# Mutating a nanobody against a CATRA system-associated protein

The target is a CATRA system-associated protein from Streptomycetaceae.

Target sequence: MAGVDVHVVLTTLENLGGWRMRDDRAWWEVGTALDELRVAVDRDDRDALRAAHRALAFLTPGGARAEPGPAGIPPHLRAQRDLLLNDLAALAAEEAAGDVRHGDSGR

Starting nanobody, numbered sequentially along the chain: QVQLQESGGGLVQPGGSLRLSCAASGDTIEKYDLGWYRQSPGKQRELVATITHQGVANHVYSVKGRFTISRENAKNAWYLQMNSLKPEDTGVYYCHAYRSSDNSSWGQGTQVTVSS

In silico complex, binder last:
Amino acid sequence: MAGVDVHVVLTTLENLGGWRMRDDRAWWEVGTALDELRVAVDRDDRDALRAAHRALAFLTPGGARAEPGPAGIPPHLRAQRDLLLNDLAALAAEEAAGDVRHGDSGR
Amino acid sequence: QVQLQESGGGLVQPGGSLRLSCAASGDTIEKYDLGWYRQSPGKQRELVATITHQGVANHVYSVKGRFTISRENAKNAWYLQMNSLKPEDTGVYYCHAYRSSDNSSWGQGTQVTVSS
Repeated sequence: MAGVDVHVVLTTLENLGGWRMRDDRAWWEVGTALDELRVAVDRDDRDALRAAHRALAFLTPGGARAEPGPAGIPPHLRAQRDLLLNDLAALAAEEAAGDVRHGDSGR
Repeated sequence: QVQLQESGGGLVQPGGSLRLSCAASGDTIEKYDLGWYRQSPGKQRELVATITHQGVANHVYSVKGRFTISRENAKNAWYLQMNSLKPEDTGVYYCHAYRSSDNSSWGQGTQVTVSS
């Protein structure tokens, strides 16, 4: 279901605001994953969205690939995350409304 | 340390267009991410759009479809094309370039006024 994928991505993006990373290089990797999410959202490409989300989630501090550290989210990445949150929330709402109002959610 | 100078602001009627430029000096822009921000009197500075060093653009809802952020490495500058301007777009527009916690910079701002 398309809505489930979006909610998982929204949750990761919400949590991202509180992440603490080792250094600027670790945040640069997060930035790459955010770029991939942005491209996937803009293309309405659900396979790319799942792939980009997996790449981002893999970077979670304290997870398999990333140790936590002192560096909080840089302002420019917070801005990119906020914009993705807004777009994905709007997409989720539009899909729910489309299912109710038009029955054409397959677009 | 990169230094930024905005230009292209001015007075324009509703429905008009402006193109803002953010010219960089002291470093090349290839590895910087950029955000355009705006501030109305008495309000906090708010994000308008971002573009990453890989060329991936993001726009806030209120400007999506009307504003376009871009970059031109050959001219060492970023741009904000502003179409279908509304009175609520009035403010001082700032660019902010970010490469790392030790390599970021704000411009001085350029005034945009949308009034009949």

All structures and binding outcomes described here come from computation, not measurement.

## Trial 1: Tyr98Phe

Tyr98Phe is favored by the calculation and becomes the parent, the design on which later mutations are made. Either ring at this CDR3 position rests against the target's Pro74 and His76, suggesting that the hydroxyl is dispensable. Elsewhere, the nanobody's Gln54 gains a hydrogen bond to target Asp35, while its Asn58 loses contact with target Leu83.

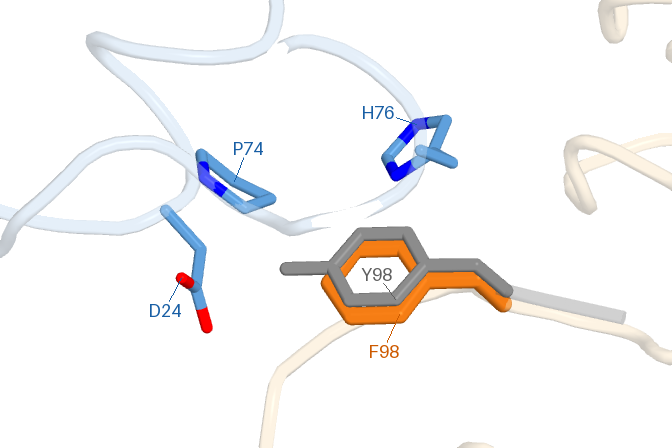
Tyr98Phe beside target Asp24, Pro74 and His76, with the old side chain gray, the new one orange and target residues blue. In every panel, a dashed line is a polar contact in that particular model; the description keeps to bonds found in a majority of the models.

## Trial 2: Asp33Lys/Thr50Val/Arg99Tyr/Ser101Lys

Asp33Lys/Thr50Val/Arg99Tyr/Ser101Lys ranks far worse than the parent, and no reliable complex is modelled. In the parent, Asp33 of CDR1 hydrogen-bonds to target His76 and Ser101 of CDR3 to target Asp24, whereas Thr50 and Arg99 only graze the surface. Disrupting those bonds is a plausible cause, but no single mutation can be blamed.

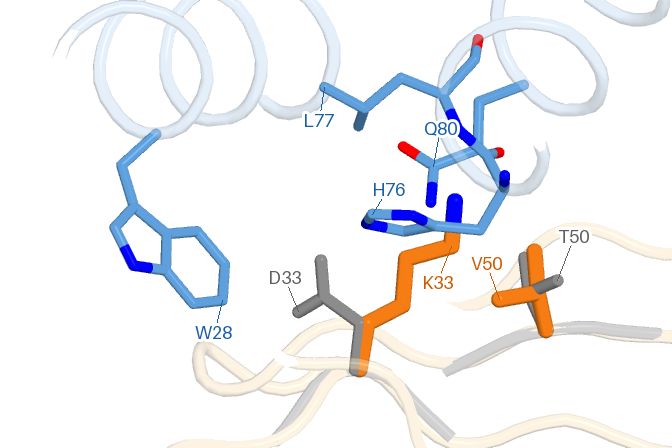
Asp33Lys and Thr50Val laid onto the parent's pose, near target Trp28, His76, Leu77 and Gln80.

## Trial 3: Arg99Tyr

With Arg99Tyr alone, predicted binding is reduced. The tyrosine lies against target Trp28, which the arginine hardly reaches, and the nanobody's Asn58 adds packing with target Arg38. However, the hydrogen bond from Gln54 to target Asp35 disappears, which may outweigh those gains.

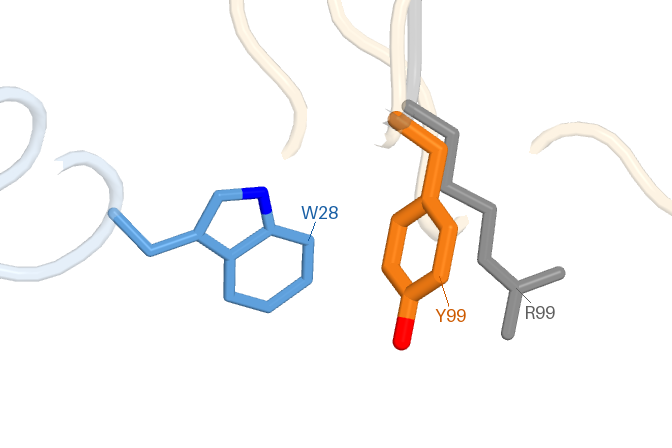
Arg99Tyr beside target Trp28.

## Trial 4: Asp33Tyr/Asn58Ser/Ser101Asp

The calculation strongly disfavors Asp33Tyr/Asn58Ser/Ser101Asp and cannot place the variant with confidence. The three original residues hydrogen-bond to the target's His76, Arg38 and Asp24, respectively. Tyrosine may be too bulky, serine too short, and the new aspartate repelled by Asp24, but the trial cannot separate these possibilities.

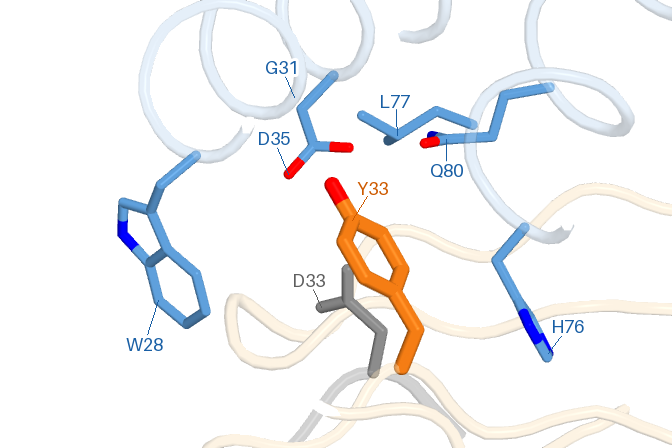
Asp33Tyr among target Trp28, Asp35, His76, Leu77 and Gln80.

## Trial 5: Lys31Val/Val56Glu/Phe98Gln/Ser100Lys

Lys31Val/Val56Glu/Phe98Gln/Ser100Lys is predicted to bind much more weakly, with no dependable binding mode. The parent's Val56, in CDR2, nestles against target Asp35, Arg38 and Val39, and its Phe98 covers target Pro74 and His76. Making both polar probably sacrifices useful packing. Lysine may also crowd the spot where Ser100 meets target Asp24, while Lys31 has little contact to lose.

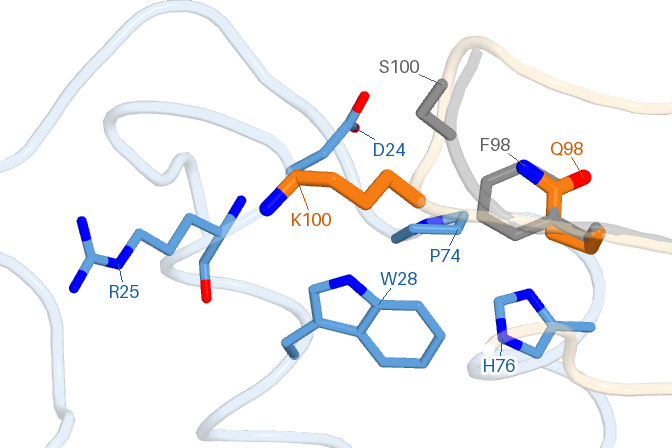
Phe98Gln and Ser100Lys on the parent's pose, with target Asp24, Trp28, Pro74 and His76.

## Trial 6: Gln54Met/His59Tyr/Arg99Lys/Ser101Gln

Gln54Met/His59Tyr/Arg99Lys/Ser101Gln is computed to be unfavorable. Methionine cannot keep the hydrogen bond from position 54 to target Asp35, and Gln101 holds target Asp24 only through its backbone, where serine also uses its side chain. Positions 59 and 99 stay marginal. The two lost bonds may explain the result, despite new packing of the nanobody's Lys31 against target Trp28.

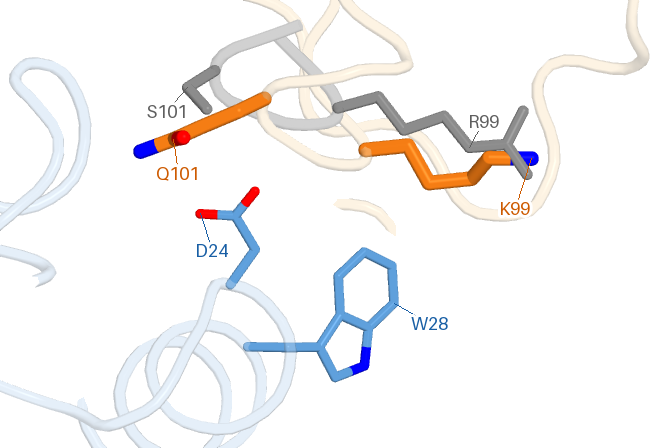
Ser101Gln and Arg99Lys near target Asp24 and Trp28.

## Trial 7: Lys31Trp/Asp33Tyr/Gln54His/Val56His

Predicted binding is greatly reduced for Lys31Trp/Asp33Tyr/Gln54His/Val56His, whose placement is uncertain. Four rings enter CDR1 and CDR2 together, three of them replacing residues that hydrogen-bond or pack with the target's His76, Asp35, Arg38 and Val39. Crowding and lost polar contacts are both reasonable explanations.

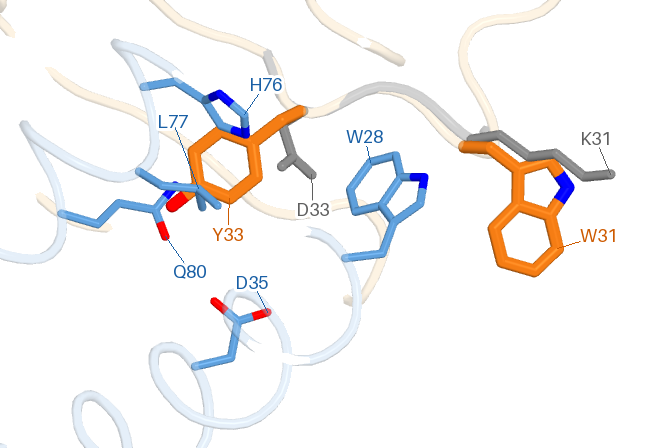
Asp33Tyr and Lys31Trp superimposed on the parent's pose, near target Trp28, Asp35, His76 and Gln80.

## Trial 8: His53Asp/Ala57Arg/Phe98Tyr

His53Asp/Ala57Arg/Phe98Tyr ranks far worse. In CDR2, Asp53 still touches target Trp28 but brings a negative charge close to target Asp35, which also loses its bond to Gln54. Arg57 only skims the target, and Tyr98 reverses the first trial's mutation. Repulsion and that reversal could both contribute, and a little added packing elsewhere does not compensate.

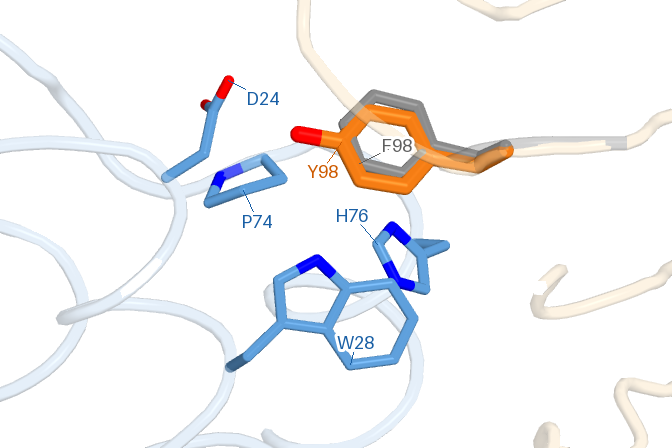
Phe98Tyr with target Asp24, Trp28, Pro74 and His76.

## Trial 9: Gln54Met/Ala57Ile/Asn58Asp

Gln54Met/Ala57Ile/Asn58Asp is heavily disfavored by the calculation and yields no trustworthy complex. Two CDR2 hydrogen bonds are at stake, from Gln54 to target Asp35 and from Asn58 to target Arg38. Aspartate could in principle pair with that arginine, but no benefit shows in this combination.

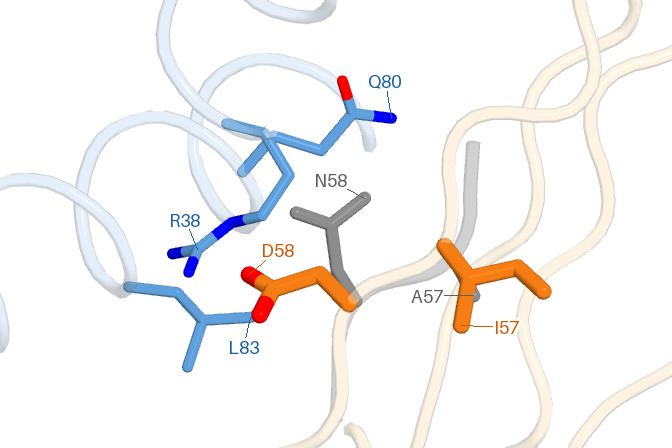
Asn58Asp and Ala57Ile on the parent's pose, beside target Arg38, Gln80 and Leu83.

## Trial 10: Val56Ala/Ala57Gly/Ser100Arg

With Val56Ala/Ala57Gly/Ser100Arg, the nanobody is predicted to bind far more weakly, and its orientation is unresolved. Alanine trims the side chain that meets target Asp35, Arg38 and Val39, and glycine may loosen CDR2. Arginine at 100 might attract target Asp24, yet could be too large for the space that serine occupies.

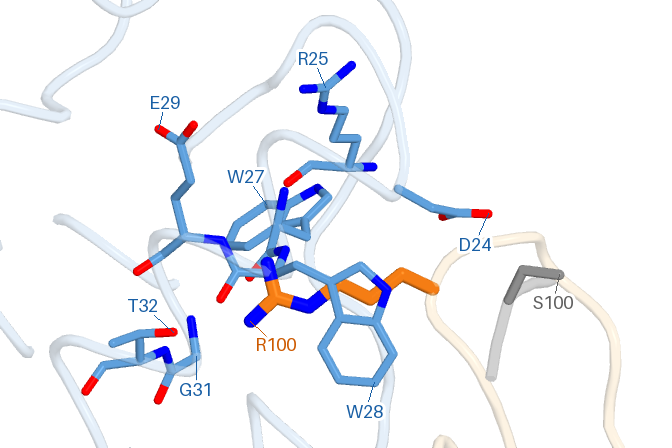
Ser100Arg laid onto the parent's pose, near target Asp24, Arg25, Trp27 and Trp28.

## Trial 11: Asp33Glu/Val56Gln/Phe98Val

Asp33Glu/Val56Gln/Phe98Val is computed to be highly unfavorable, without a convincing bound structure. Glutamate keeps the charge at 33, but its extra length may spoil the bond to target His76. The other two mutations alter nonpolar packing, making position 56 polar and removing the ring beside target Pro74.

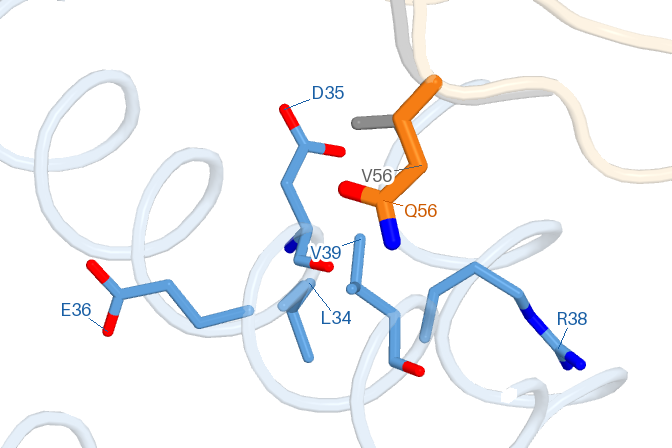
Val56Gln beside target Asp35, Arg38 and Val39.

## Trial 12: Lys31Arg/Arg99Tyr/Ser101Arg/Ser104Gln

Lys31Arg/Arg99Tyr/Ser101Arg/Ser104Gln improves predicted binding, and all four mutations pass into the new parent. Arg101 keeps the backbone hydrogen bond to target Asp24 and adds a salt bridge with it. It also lies along target Asp24 and Pro74 and bonds to the backbone of Gly72. Tyr99 settles against target Trp28 and Gln54 against target Thr32, while Arg31 and Gln104 make little or no contact.

The contacts suggest a role for Arg101, although no variant isolates its introduction. Arg99Tyr, unfavorable alone, is evidently acceptable in this company.

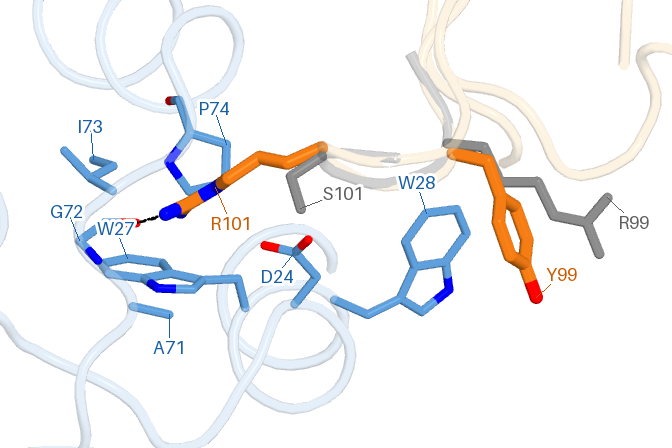
Ser101Arg and Arg99Tyr with target Asp24, Trp28, Gly72 and Pro74.

## Trial 13: Arg101Tyr

Arg101Tyr ranks worse than the new parent. The tyrosine packs along the target loop at Ala71, Gly72 and Pro74 and hydrogen-bonds to the backbone of Gly72 and Ile73, but gives up every contact with Asp24. Engaging that acidic residue appears to matter more than extra loop contacts.

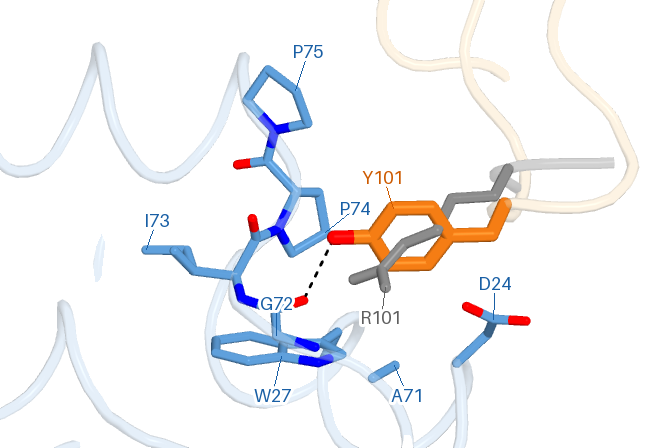
Arg101Tyr near target Asp24 and the loop from Ala71 to Pro75.

## Trial 14: Phe98Lys

Phe98Lys sharply reduces predicted binding, and no reliable complex emerges. As a single mutation, it shows directly how sensitive this position is. A flexible, charged chain is probably a poor substitute for a flat ring against target Pro74 and His76.

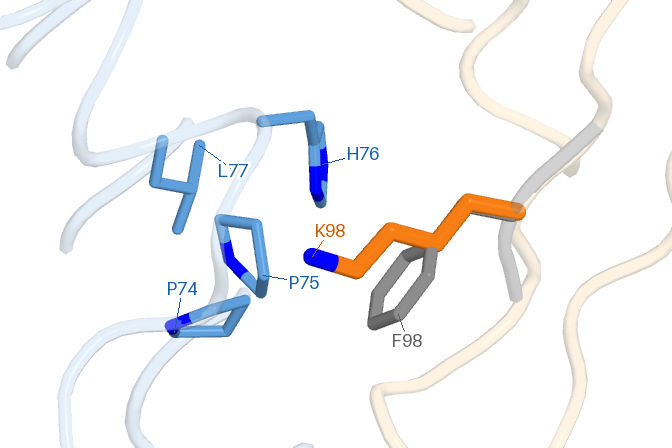
Phe98Lys on the parent's pose, with target Pro74, Pro75, His76 and Leu77.

## Trial 15: Arg31Ile

Arg31Ile leaves predicted binding essentially unchanged, so the parent is kept. Either side chain only brushes target Trp28, consistent with a peripheral position. The nanobody's Gln54 loses its packing against target Thr32 at no apparent cost.

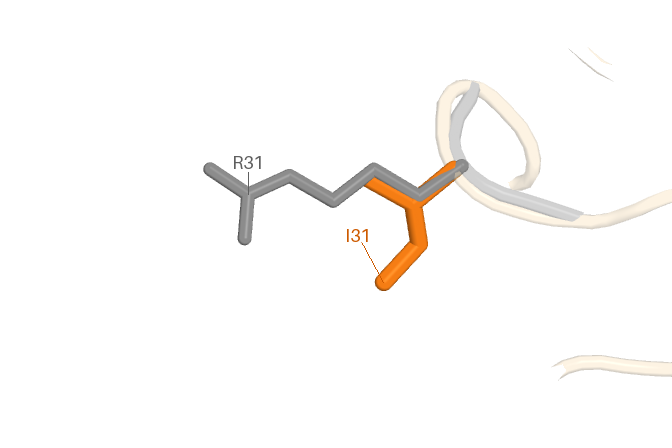
Arg31Ile, with no target residue close enough to be drawn.

## Trial 16: Leu34Val/Thr52Ser/His53Trp

Leu34Val/Thr52Ser/His53Trp is predicted to bind more tightly and is carried forward. Val34, in CDR1, has no persistent target contact. In CDR2, Ser52 preserves threonine's hydrogen bond to target Asp35 but not its packing. Trp53 gives up histidine's contact with target Trp28 and only grazes Thr32, against which the nanobody's Gln54 no longer packs. These contacts do not explain the gain.

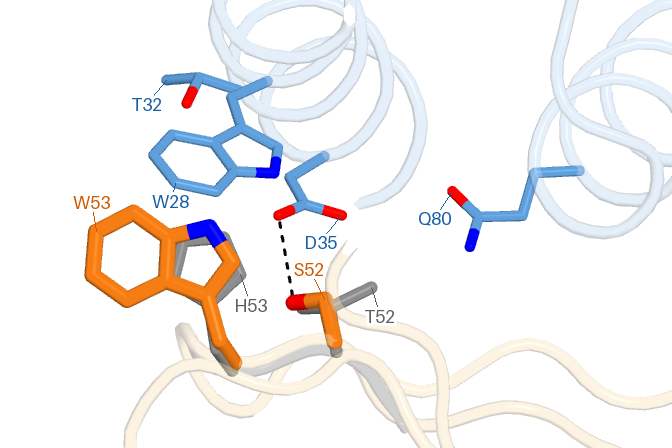
Thr52Ser and His53Trp near target Trp28, Thr32, Asp35 and Gln80.

## The final design

The best design comes from trial 16 and ranks far better than the start, with a confidently predicted interface. It carries Lys31Arg/Leu34Val/Thr52Ser/His53Trp/Tyr98Phe/Arg99Tyr/Ser101Arg/Ser104Gln.

Final sequence: QVQLQESGGGLVQPGGSLRLSCAASGDTIERYDVGWYRQSPGKQRELVATISWQGVANHVYSVKGRFTISRENAKNAWYLQMNSLKPEDTGVYYCHAFYSRDNQSWGQGTQVTVSS

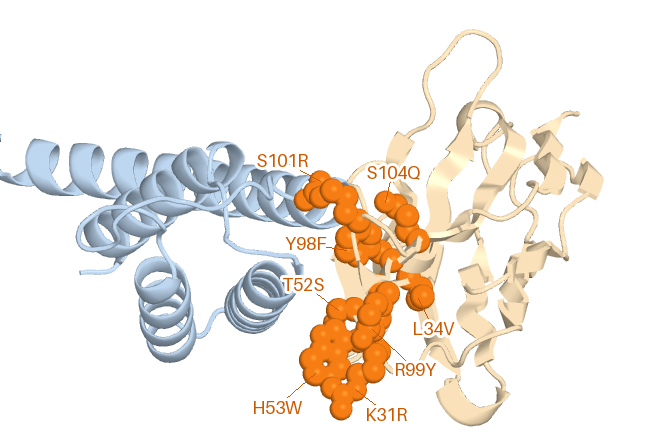
The final complex, with the target pale blue, the nanobody pale orange and side chains that differ from the start as orange spheres.

## What this target wants from a binder

In CDR3, the predictions favor a nonpolar ring at 98 against target Pro74 and His76, with phenylalanine ahead of tyrosine and far ahead of lysine. They favor arginine over tyrosine at 101, spanning target Asp24 and Gly72, although the final model retains its hydrogen bonds without the salt bridge. The small Ser100 also touches Asp24, and Tyr99 meets target Trp28, but is favored only in combination.

Elsewhere, the preferred designs keep short or neutral hydrogen-bonding side chains: Asp33 for target His76, Ser52 and Gln54 for target Asp35, and Asn58 for target Arg38. Compact, nonpolar Val56 sits against the helix bearing Asp35 and Arg38. Position 31 appears more tolerant.

The predictions argue against replacing Asp33 or Val56, placing an acid near target Asp35, putting a long basic residue at 100, or giving up the CDR2 hydrogen bonds. These cautions rest on combined mutations, so they are less certain than the preferences at 98 and 101.